The target is a DUF433 domain-containing protein from Cyanophyceae, possibly just one domain of it.

Target sequence: MQTIVDISTLITQTHGICGGRPRIAGTRTTVQTIAVDFNAGMKPEEIIQQRPHLDLAKVYAALAYYYSNKELIDLEITNYYQDFAHLEASYANR

Starting binder sequence: MKYKVRFSPDVSKKDAEIIREEILKAPDLEDLVFVTENGNLFFYLKRGGVTIFFELEIDPNTVFVKVIRKSQ

Predicted structure:
């Protein structure tokens, strides 16, 4: 018996998981991560390669979420690269 | 059980082997991460004067690795 999937259930936020950032439900794959890969030129079919917990529906849901919340997710992407820059500077100064 | 370790396509075979070795010998991957204020999970390792900074996506049965920077 086939069940109708409510697309809104594919993306979730949970306090304490991935910093509360939007993620694909049941995974630790954030919308941010999908957005970064997509903006780098990866097609959804490429994004799911090597990620057996994903499928096209989940990736397209994450992209729909991204474009519907673009300002917020773009800020998360900026914060991600700032976090890395701070970590790298910290390590270099040891 | 055991994680299958998968890599972003741009990770070299040599780097993948080094990173896989470190991941599989760690008793708890979450104890190795640097967790930032924004909840980003970064790892690094140092081998032969090379430092590799990478990110892990940890899911049931699979760890997906992206290399962020490699420096000497």
């Amino acid at each position: 018996m086939q069940t109708i999937v409510d697309i809104s259930t594919l993306i979730t936020q949970t306090h304490g998981i991935c910093g509360g950032r939007p993620r694909i439900a049941g995974t630790r794959t954030t919308v941010q991560t999908i957005a970064v890969d997509f903006n780098a030129g990866m097609k959804p079919e490429e994004i799911i390669q090597q990620r057996p917990h994903l499928d096209l529906a989940k990736v397209y849901a994450a992209l729909a979420y991204y474009y519907s919340n673009k300002e917020l997710i773009d800020l998360e992407i900026t914060n991600y690269y700032q976090d890395f820059a701070h970590l790298e500077a910290s390590y270099a100064n040891r | 059980m055991k994680y299958k370790v998968r890599f972003s396509p741009d990770v070299s075979k040599k780097d993948a082997e080094i990173i896989r070795e470190e991941i599989l010998k760690a008793p708890d991957l979450e104890d190795l991460v640097f967790v930032t204020e924004n909840g980003n999970l970064f790892f690094y390792l140092k081998r032969g004067g090379v430092t590799i900074f990478f990110e892990l996506e940890i899911d049931p049965n699979t760890v997906f690795v992206k290399v962020i920077r490699k420096s000497q």

All structures here are computed, and every change in binding reflects how a structure prediction model scores the interface, not a measurement.

What happens if we mutate the binder from T to Y at position 36, Y to N at 44 and E to V at 55? T36 hydrogen-bonds to the target's D83, Y44 rests against its Y91, and E55 hydrogen-bonds to its Y80.

Prediction: Binding is greatly impaired, and the model cannot place the binder reliably. Losing two hydrogen bonds and an aromatic contact could explain it. The starting design remains the reference, our best so far.

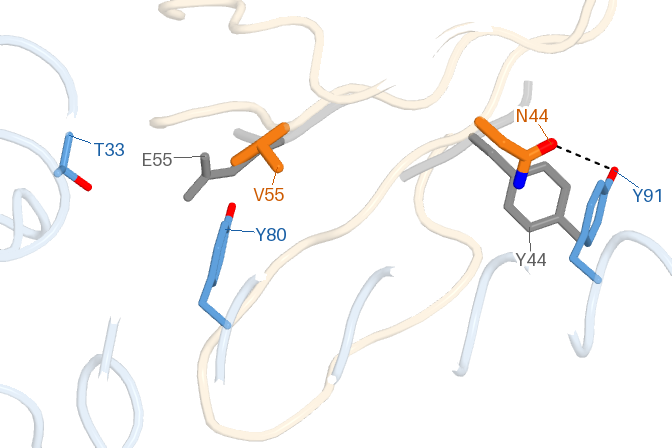
E to V at 55 and Y to N at 44 near target T33, Y80 and Y91, with old side chains gray, new ones orange and target residues blue. In every panel, a dashed line is a polar contact in that particular model; the discussion ignores those that don't recur across predictions.

What about D to E at position 59 and K to R at 66? D59 hydrogen-bonds to the target's H53 and R28 backbone, while K66 forms a salt bridge with its D37.

Prediction: This design is superior by the score and becomes the reference. E59 trades the H53 hydrogen bond for bonds to target T29, and R66 keeps the salt bridge. Glutamate's extra reach may suit this loop, though neither mutation is tested alone.

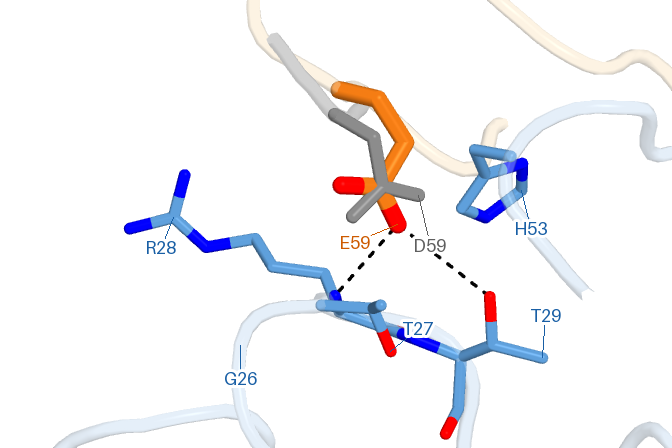
D to E at 59 beside target T27, R28, T29 and H53.

Suppose we combine S to D at position 12, N to D at 40 and E to D at 59? S12 has no lasting target contact, N40 hydrogen-bonds to the target's R21 and D83, and E59 reaches its T29.

Prediction: The mutations impair binding, so the reference stands. D59 loses T29. D40 gains a salt bridge with R21 but puts negative charge beside D83, whose hydrogen bonds to binder T36 and N38 disappear. Repulsion may outweigh the new bridge.

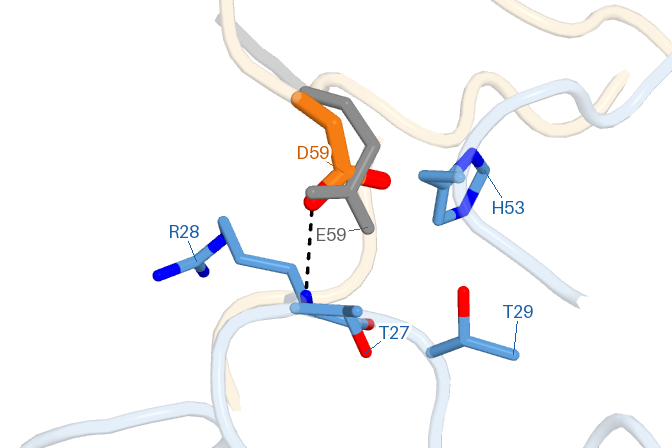
E to D at 59 beside target T27, R28, T29 and H53.

How do P to N at position 9, N to D at 38 and T to L at 51 fare? P9 touches the target's Q50, N38 hydrogen-bonds to its R21 and D83, and T51 to its Y91.

Prediction: The design is far inferior by the score, with no dependable binding arrangement, and is dropped. An acid at 38 may repel D83, and leucine lacks threonine's hydroxyl.

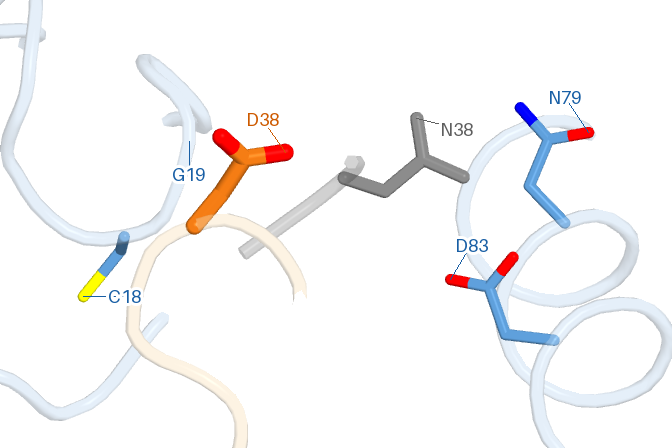
N to D at 38, overlaid on the reference pose, near target G19, N79 and D83.

What does E to M at position 57 do alone? This strand residue hydrogen-bonds to the target's T29 and forms a salt bridge with its R51.

Prediction: It severely impairs binding, leaving the complex uncertain, and we discard it. Methionine is similar in length but uncharged, so the carboxylate is probably what this polar patch needs.

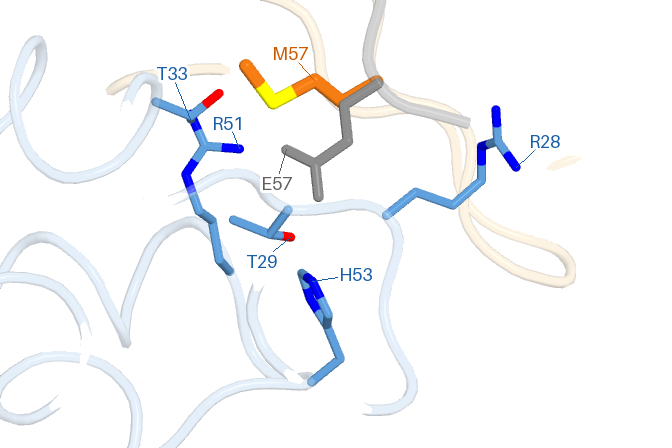
E to M at 57 among target R28, T29, R51 and H53.

Can the turn take N to E at position 38, G to H at 39 and N to Y at 40? All three residues hydrogen-bond to the target's R21, the first two through the backbone, and both asparagines also bond to its D83.

Prediction: The result is far inferior by the score and is set aside, with no convincing fit. Larger side chains may crowd the turn, and losing glycine may distort it.

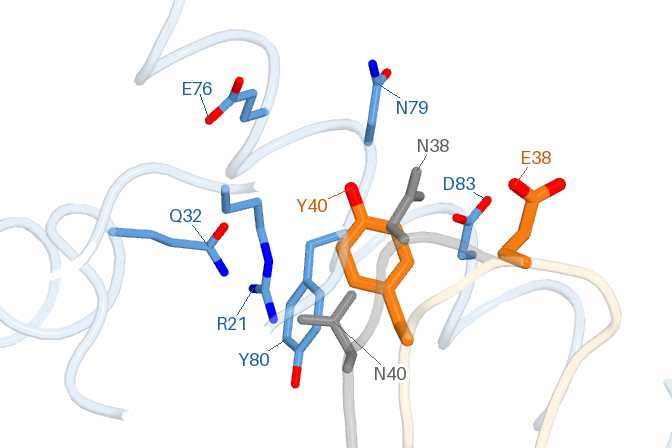
N to Y at 40 and N to E at 38 near target R21, Y80 and D83.

And F to T at position 64? The ring lies against the target's R51, P52 and H53.

Prediction: Binding is heavily impaired, the binder's placement becomes unreliable, and we keep F64. Small, polar threonine probably cannot cover the same surface.

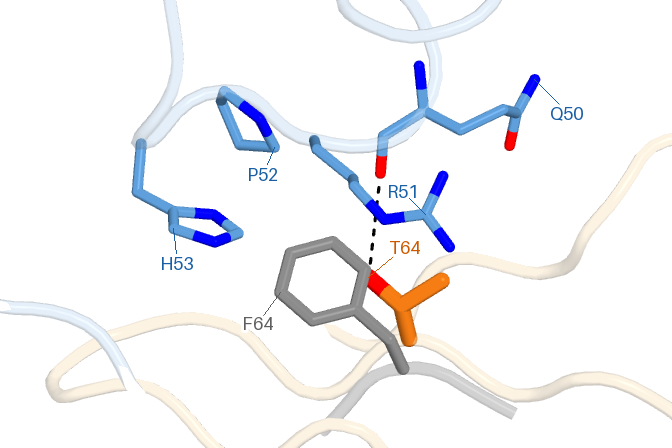
F to T at 64 beside target Q50, R51, P52 and H53.

What follows from F to P at position 7, E to D at 55 and I to W at 68? F7 grazes the target's Q50, E55 hydrogen-bonds to its Y80, and I68 contacts its F84.

Prediction: This design is far inferior by the score, yields no trustworthy complex and is dropped. Proline may disrupt the first strand, or tryptophan may be too bulky, but the three effects cannot be separated.

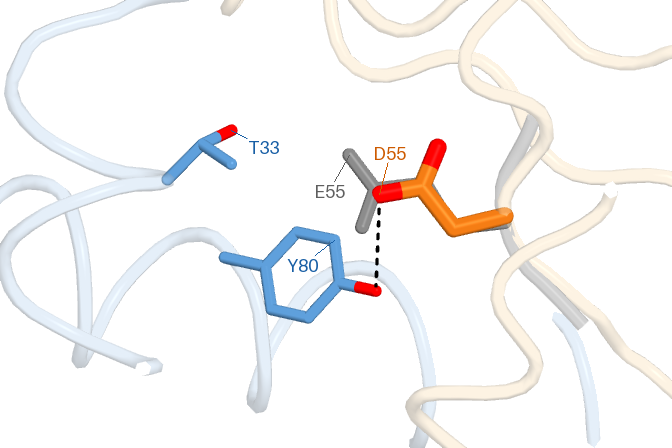
E to D at 55 near target T33 and Y80.

What would you expect of K to I at position 46, where the lysine only brushes the target's Y91?

Prediction: It impairs binding and is not kept. I46 does settle against Y91, but binder Y44 loses target L87, and binder E57 and F64 each lose a contact. The local gain may come at the cost of the wider fit.

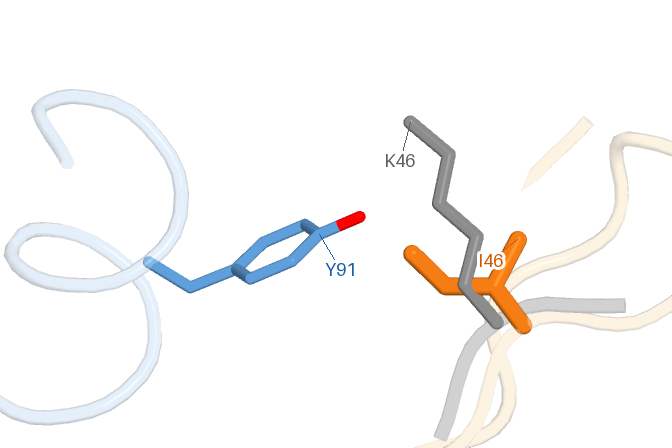
K to I at 46 beside target Y91.

How about V to K at position 35, E to D at 55 and V to P at 67? Neither valine touches the target consistently, while E55 bonds to its Y80.

Prediction: Together they improve binding, giving a new reference. D55 keeps the Y80 hydrogen bond, so it is unlikely to explain the earlier loss by itself. K35 and P67 make no lasting contact. Proline might stiffen its loop, but the contacts give no clear explanation.

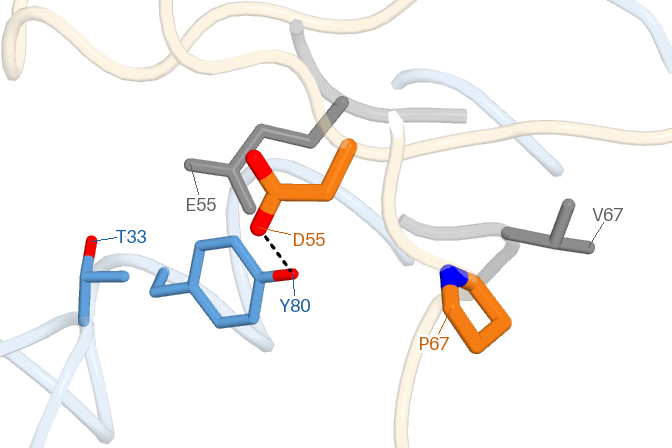
E to D at 55 and V to P at 67, with target T33 and Y80.

Where do N to Y at position 40, E to T at 59 and R to Q at 66 lead? N40 now bonds to the target's R21, Q32 and D83, E59 to its R28 backbone, and R66 pairs with its D37.

Prediction: They greatly impair binding, the model finds no reliable arrangement, and the reference holds. Tyrosine probably cannot reproduce asparagine's compact network, though all three sites change at once.

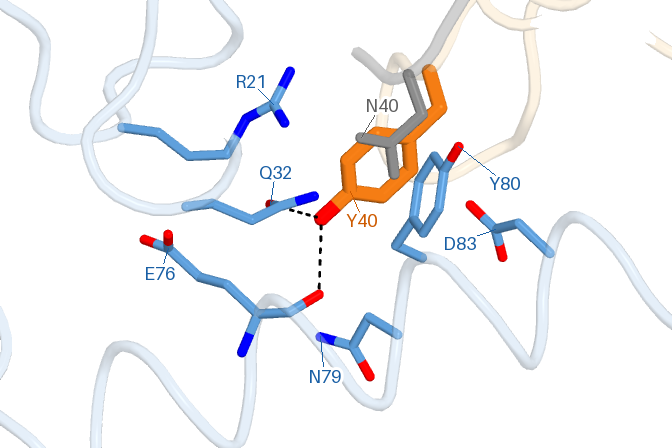
N to Y at 40 among target R21, Q32, Y80 and D83.

What if we make E to R at position 57, F to L at 64 and R to M at 69? E57 pairs with the target's R51, and F64 covers its Q50 and R51. R69 now lies along target V36, A40 and M42, with a salt bridge to D37.

Prediction: The design is far inferior by the score, its geometry uncertain, and we leave it. R57 would face a like charge, and M69 cannot form a salt bridge.

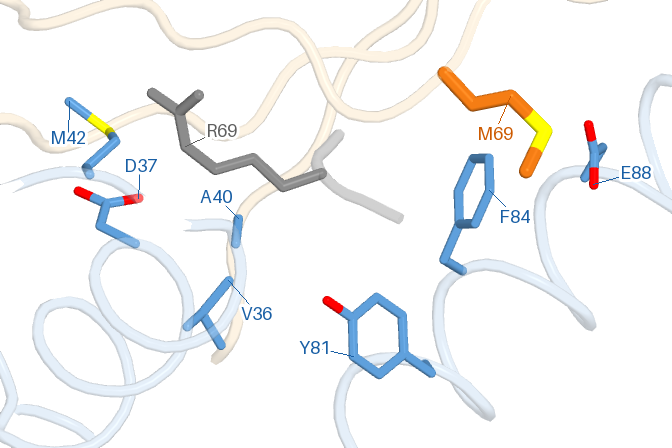
R to M at 69, overlaid on the reference pose, near target V36, D37, A40 and M42.

Now, what of F to L at position 64, R to Q at 66 and Q to M at 72? F64 contacts the target's Q50 and R51, R66 pairs with its D37 while lying near the positive R51, and Q72 touches its N39.

Prediction: Binding is essentially unchanged, and the reference stays. L64 keeps both contacts, Q66 loses the salt bridge, and M72 meets target A40 and makes a backbone hydrogen bond with N39. Relieved repulsion or the new contacts may offset the lost bridge.

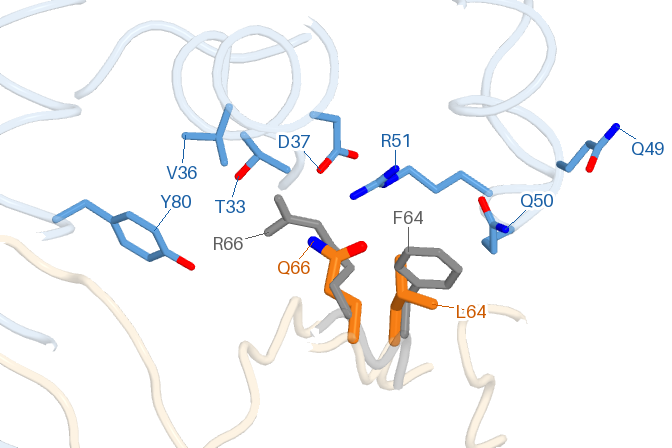
R to Q at 66 and F to L at 64 near target D37, Q50 and R51.

How does the binder respond to F to L at position 7, N to Q at 40 and R to E at 69? F7 skims the target's Q50, N40 bonds to its R21, Q32 and D83, and R69 pairs with its D37.

Prediction: Binding is sharply impaired, with no credible placement, so none is kept. E69 would repel D37, and glutamine may be too long for the network at 40.

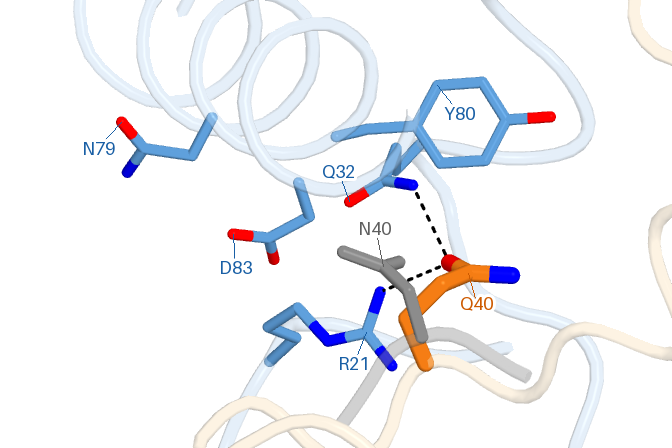
N to Q at 40 among target R21, Q32, Y80 and D83.

What comes of T to D at position 36 with F to Y at 53? T36 bonds to the target's D83, and F53 nestles among its F84, L87, E88 and Y91.

Prediction: The pair is far inferior by the score, gives no dependable complex and is dropped. D36 would set acid against acid, and Y53 may push a hydroxyl into a largely hydrophobic patch.

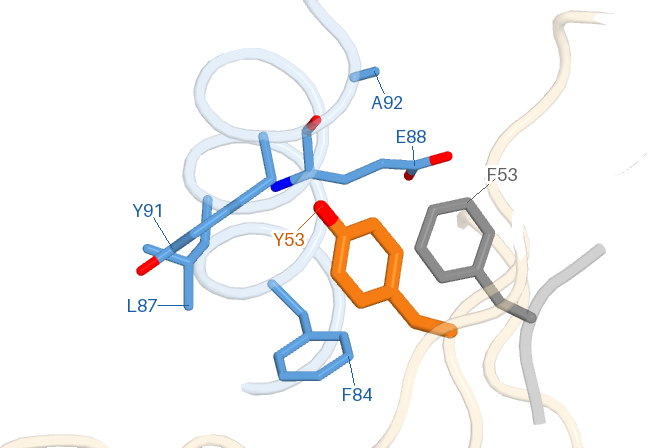
F to Y at 53 beside target F84, L87, E88 and Y91.

What about S to R at position 71 alone? This serine near the binder's end touches the target's Y81.

Prediction: It improves binding and enters the reference. R71 keeps Y81 and also reaches target T78, adding a hydrogen bond. Its length and polar tip probably extend the interface along this helix.

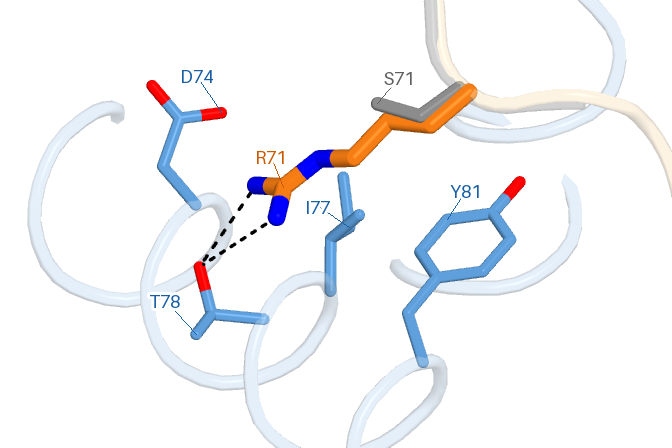
S to R at 71 near target D74, I77, T78 and Y81.

What do R to V at position 6, L to Q at 24 and E to K at 37 bring? R6 lies against the target's Q50 and P52, while the other two have no regular target contact.

Prediction: This design is superior by the score and takes over as the reference. V6 touches only Q50, and Q24 and K37 remain out of contact. Valine suits strands, but the contacts do not explain the gain.

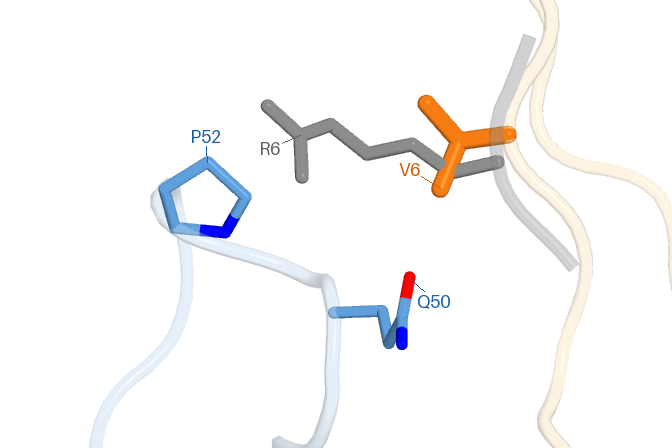
R to V at 6 beside target Q50 and P52.

And if we pair F to L at position 7 with F to L at 64? F7 only grazes the target's Q50, while F64 rests on its R51 and H53.

Prediction: Binding is strongly impaired, so both phenylalanines stay. L7 still grazes Q50, and L64 keeps R51 but loses H53. Since L64 was tolerated in another combination, the change at 7 may be responsible, perhaps by disturbing the binder's fold.

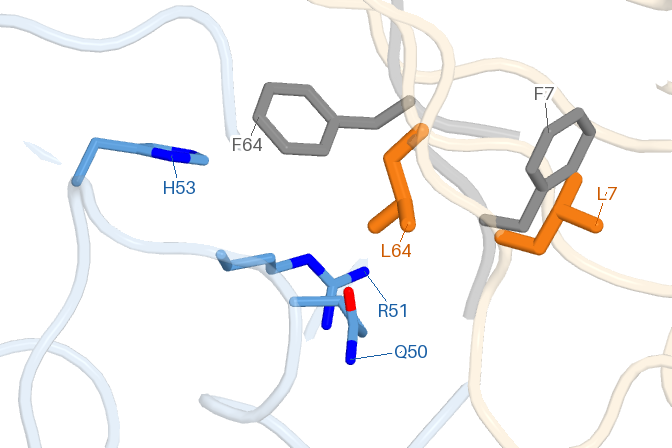
F to L at 64 and at 7 near target Q50, R51 and H53.

What happens with N to M at position 40, T to I at 51 and R to G at 66? N40 holds the target's R21, Q32 and D83, T51 just brushes its Y91, and R66 pairs with its D37.

Prediction: The design is far inferior by the score, cannot be placed reliably and is not kept. Methionine lacks the amide that makes those hydrogen bonds, and glycine may loosen the strand.

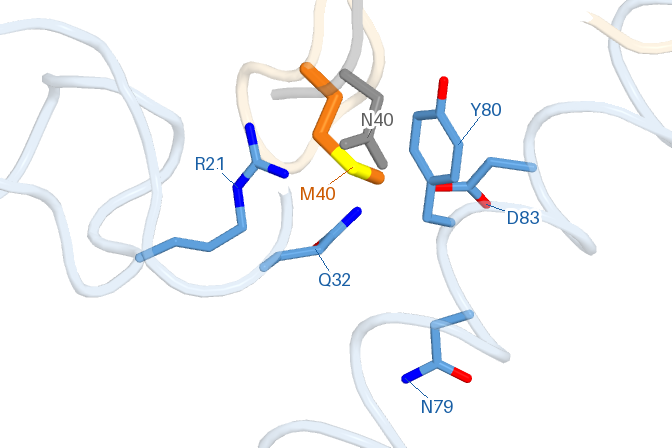
N to M at 40 among target R21, Q32, Y80 and D83.

The best design is therefore the reference that introduced V6, Q24 and K37, also carrying K35, D55, E59, R66, P67 and R71. Its modelled interface is confident, and it is predicted to bind far better than the start.

Final binder sequence: MKYKVVFSPDVSKKDAEIIREEIQKAPDLEDLVFKTKNGNLFFYLKRGGVTIFFDLEIEPNTVFVRPIRKRQ

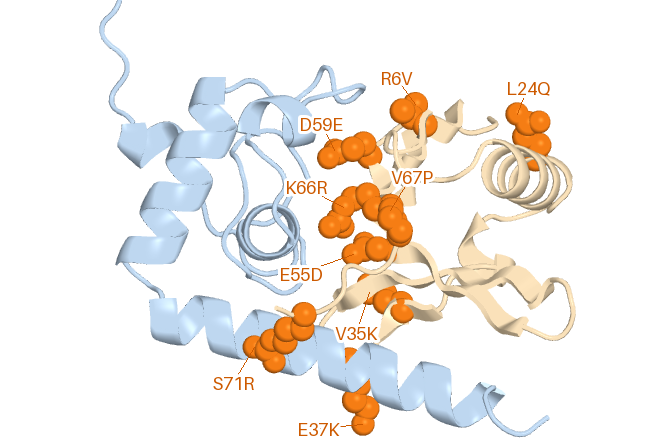
The final complex, with the target pale blue, the binder pale orange and side chains that differ from the start as orange spheres.

So what does this target want? The predictions favor an aromatic face, binder F34, F42, Y44 and F53, against the target helix bearing Y80, F84, L87 and Y91. Beside it they favor small polar residues: binder T36, N38 and N40 bonding to target D83, G39 and N40 to R21, and D55 to Y80.

Across the rest of the site, they favor glutamates at binder positions 57 and 59 for target R51 and the T27 to T29 loop, with a large hydrophobic residue at 64, preferably phenylalanine. Binder R69 and R66 pair with target D37, though R66 appears replaceable, and R71 reaches target T78 and Y81.

They disfavor acids facing target D83 or D37, loss of the negative charge at binder position 57, and a small polar residue at 64. Every design replacing binder N40 or F7 is also inferior by the score, although neither is ever changed alone.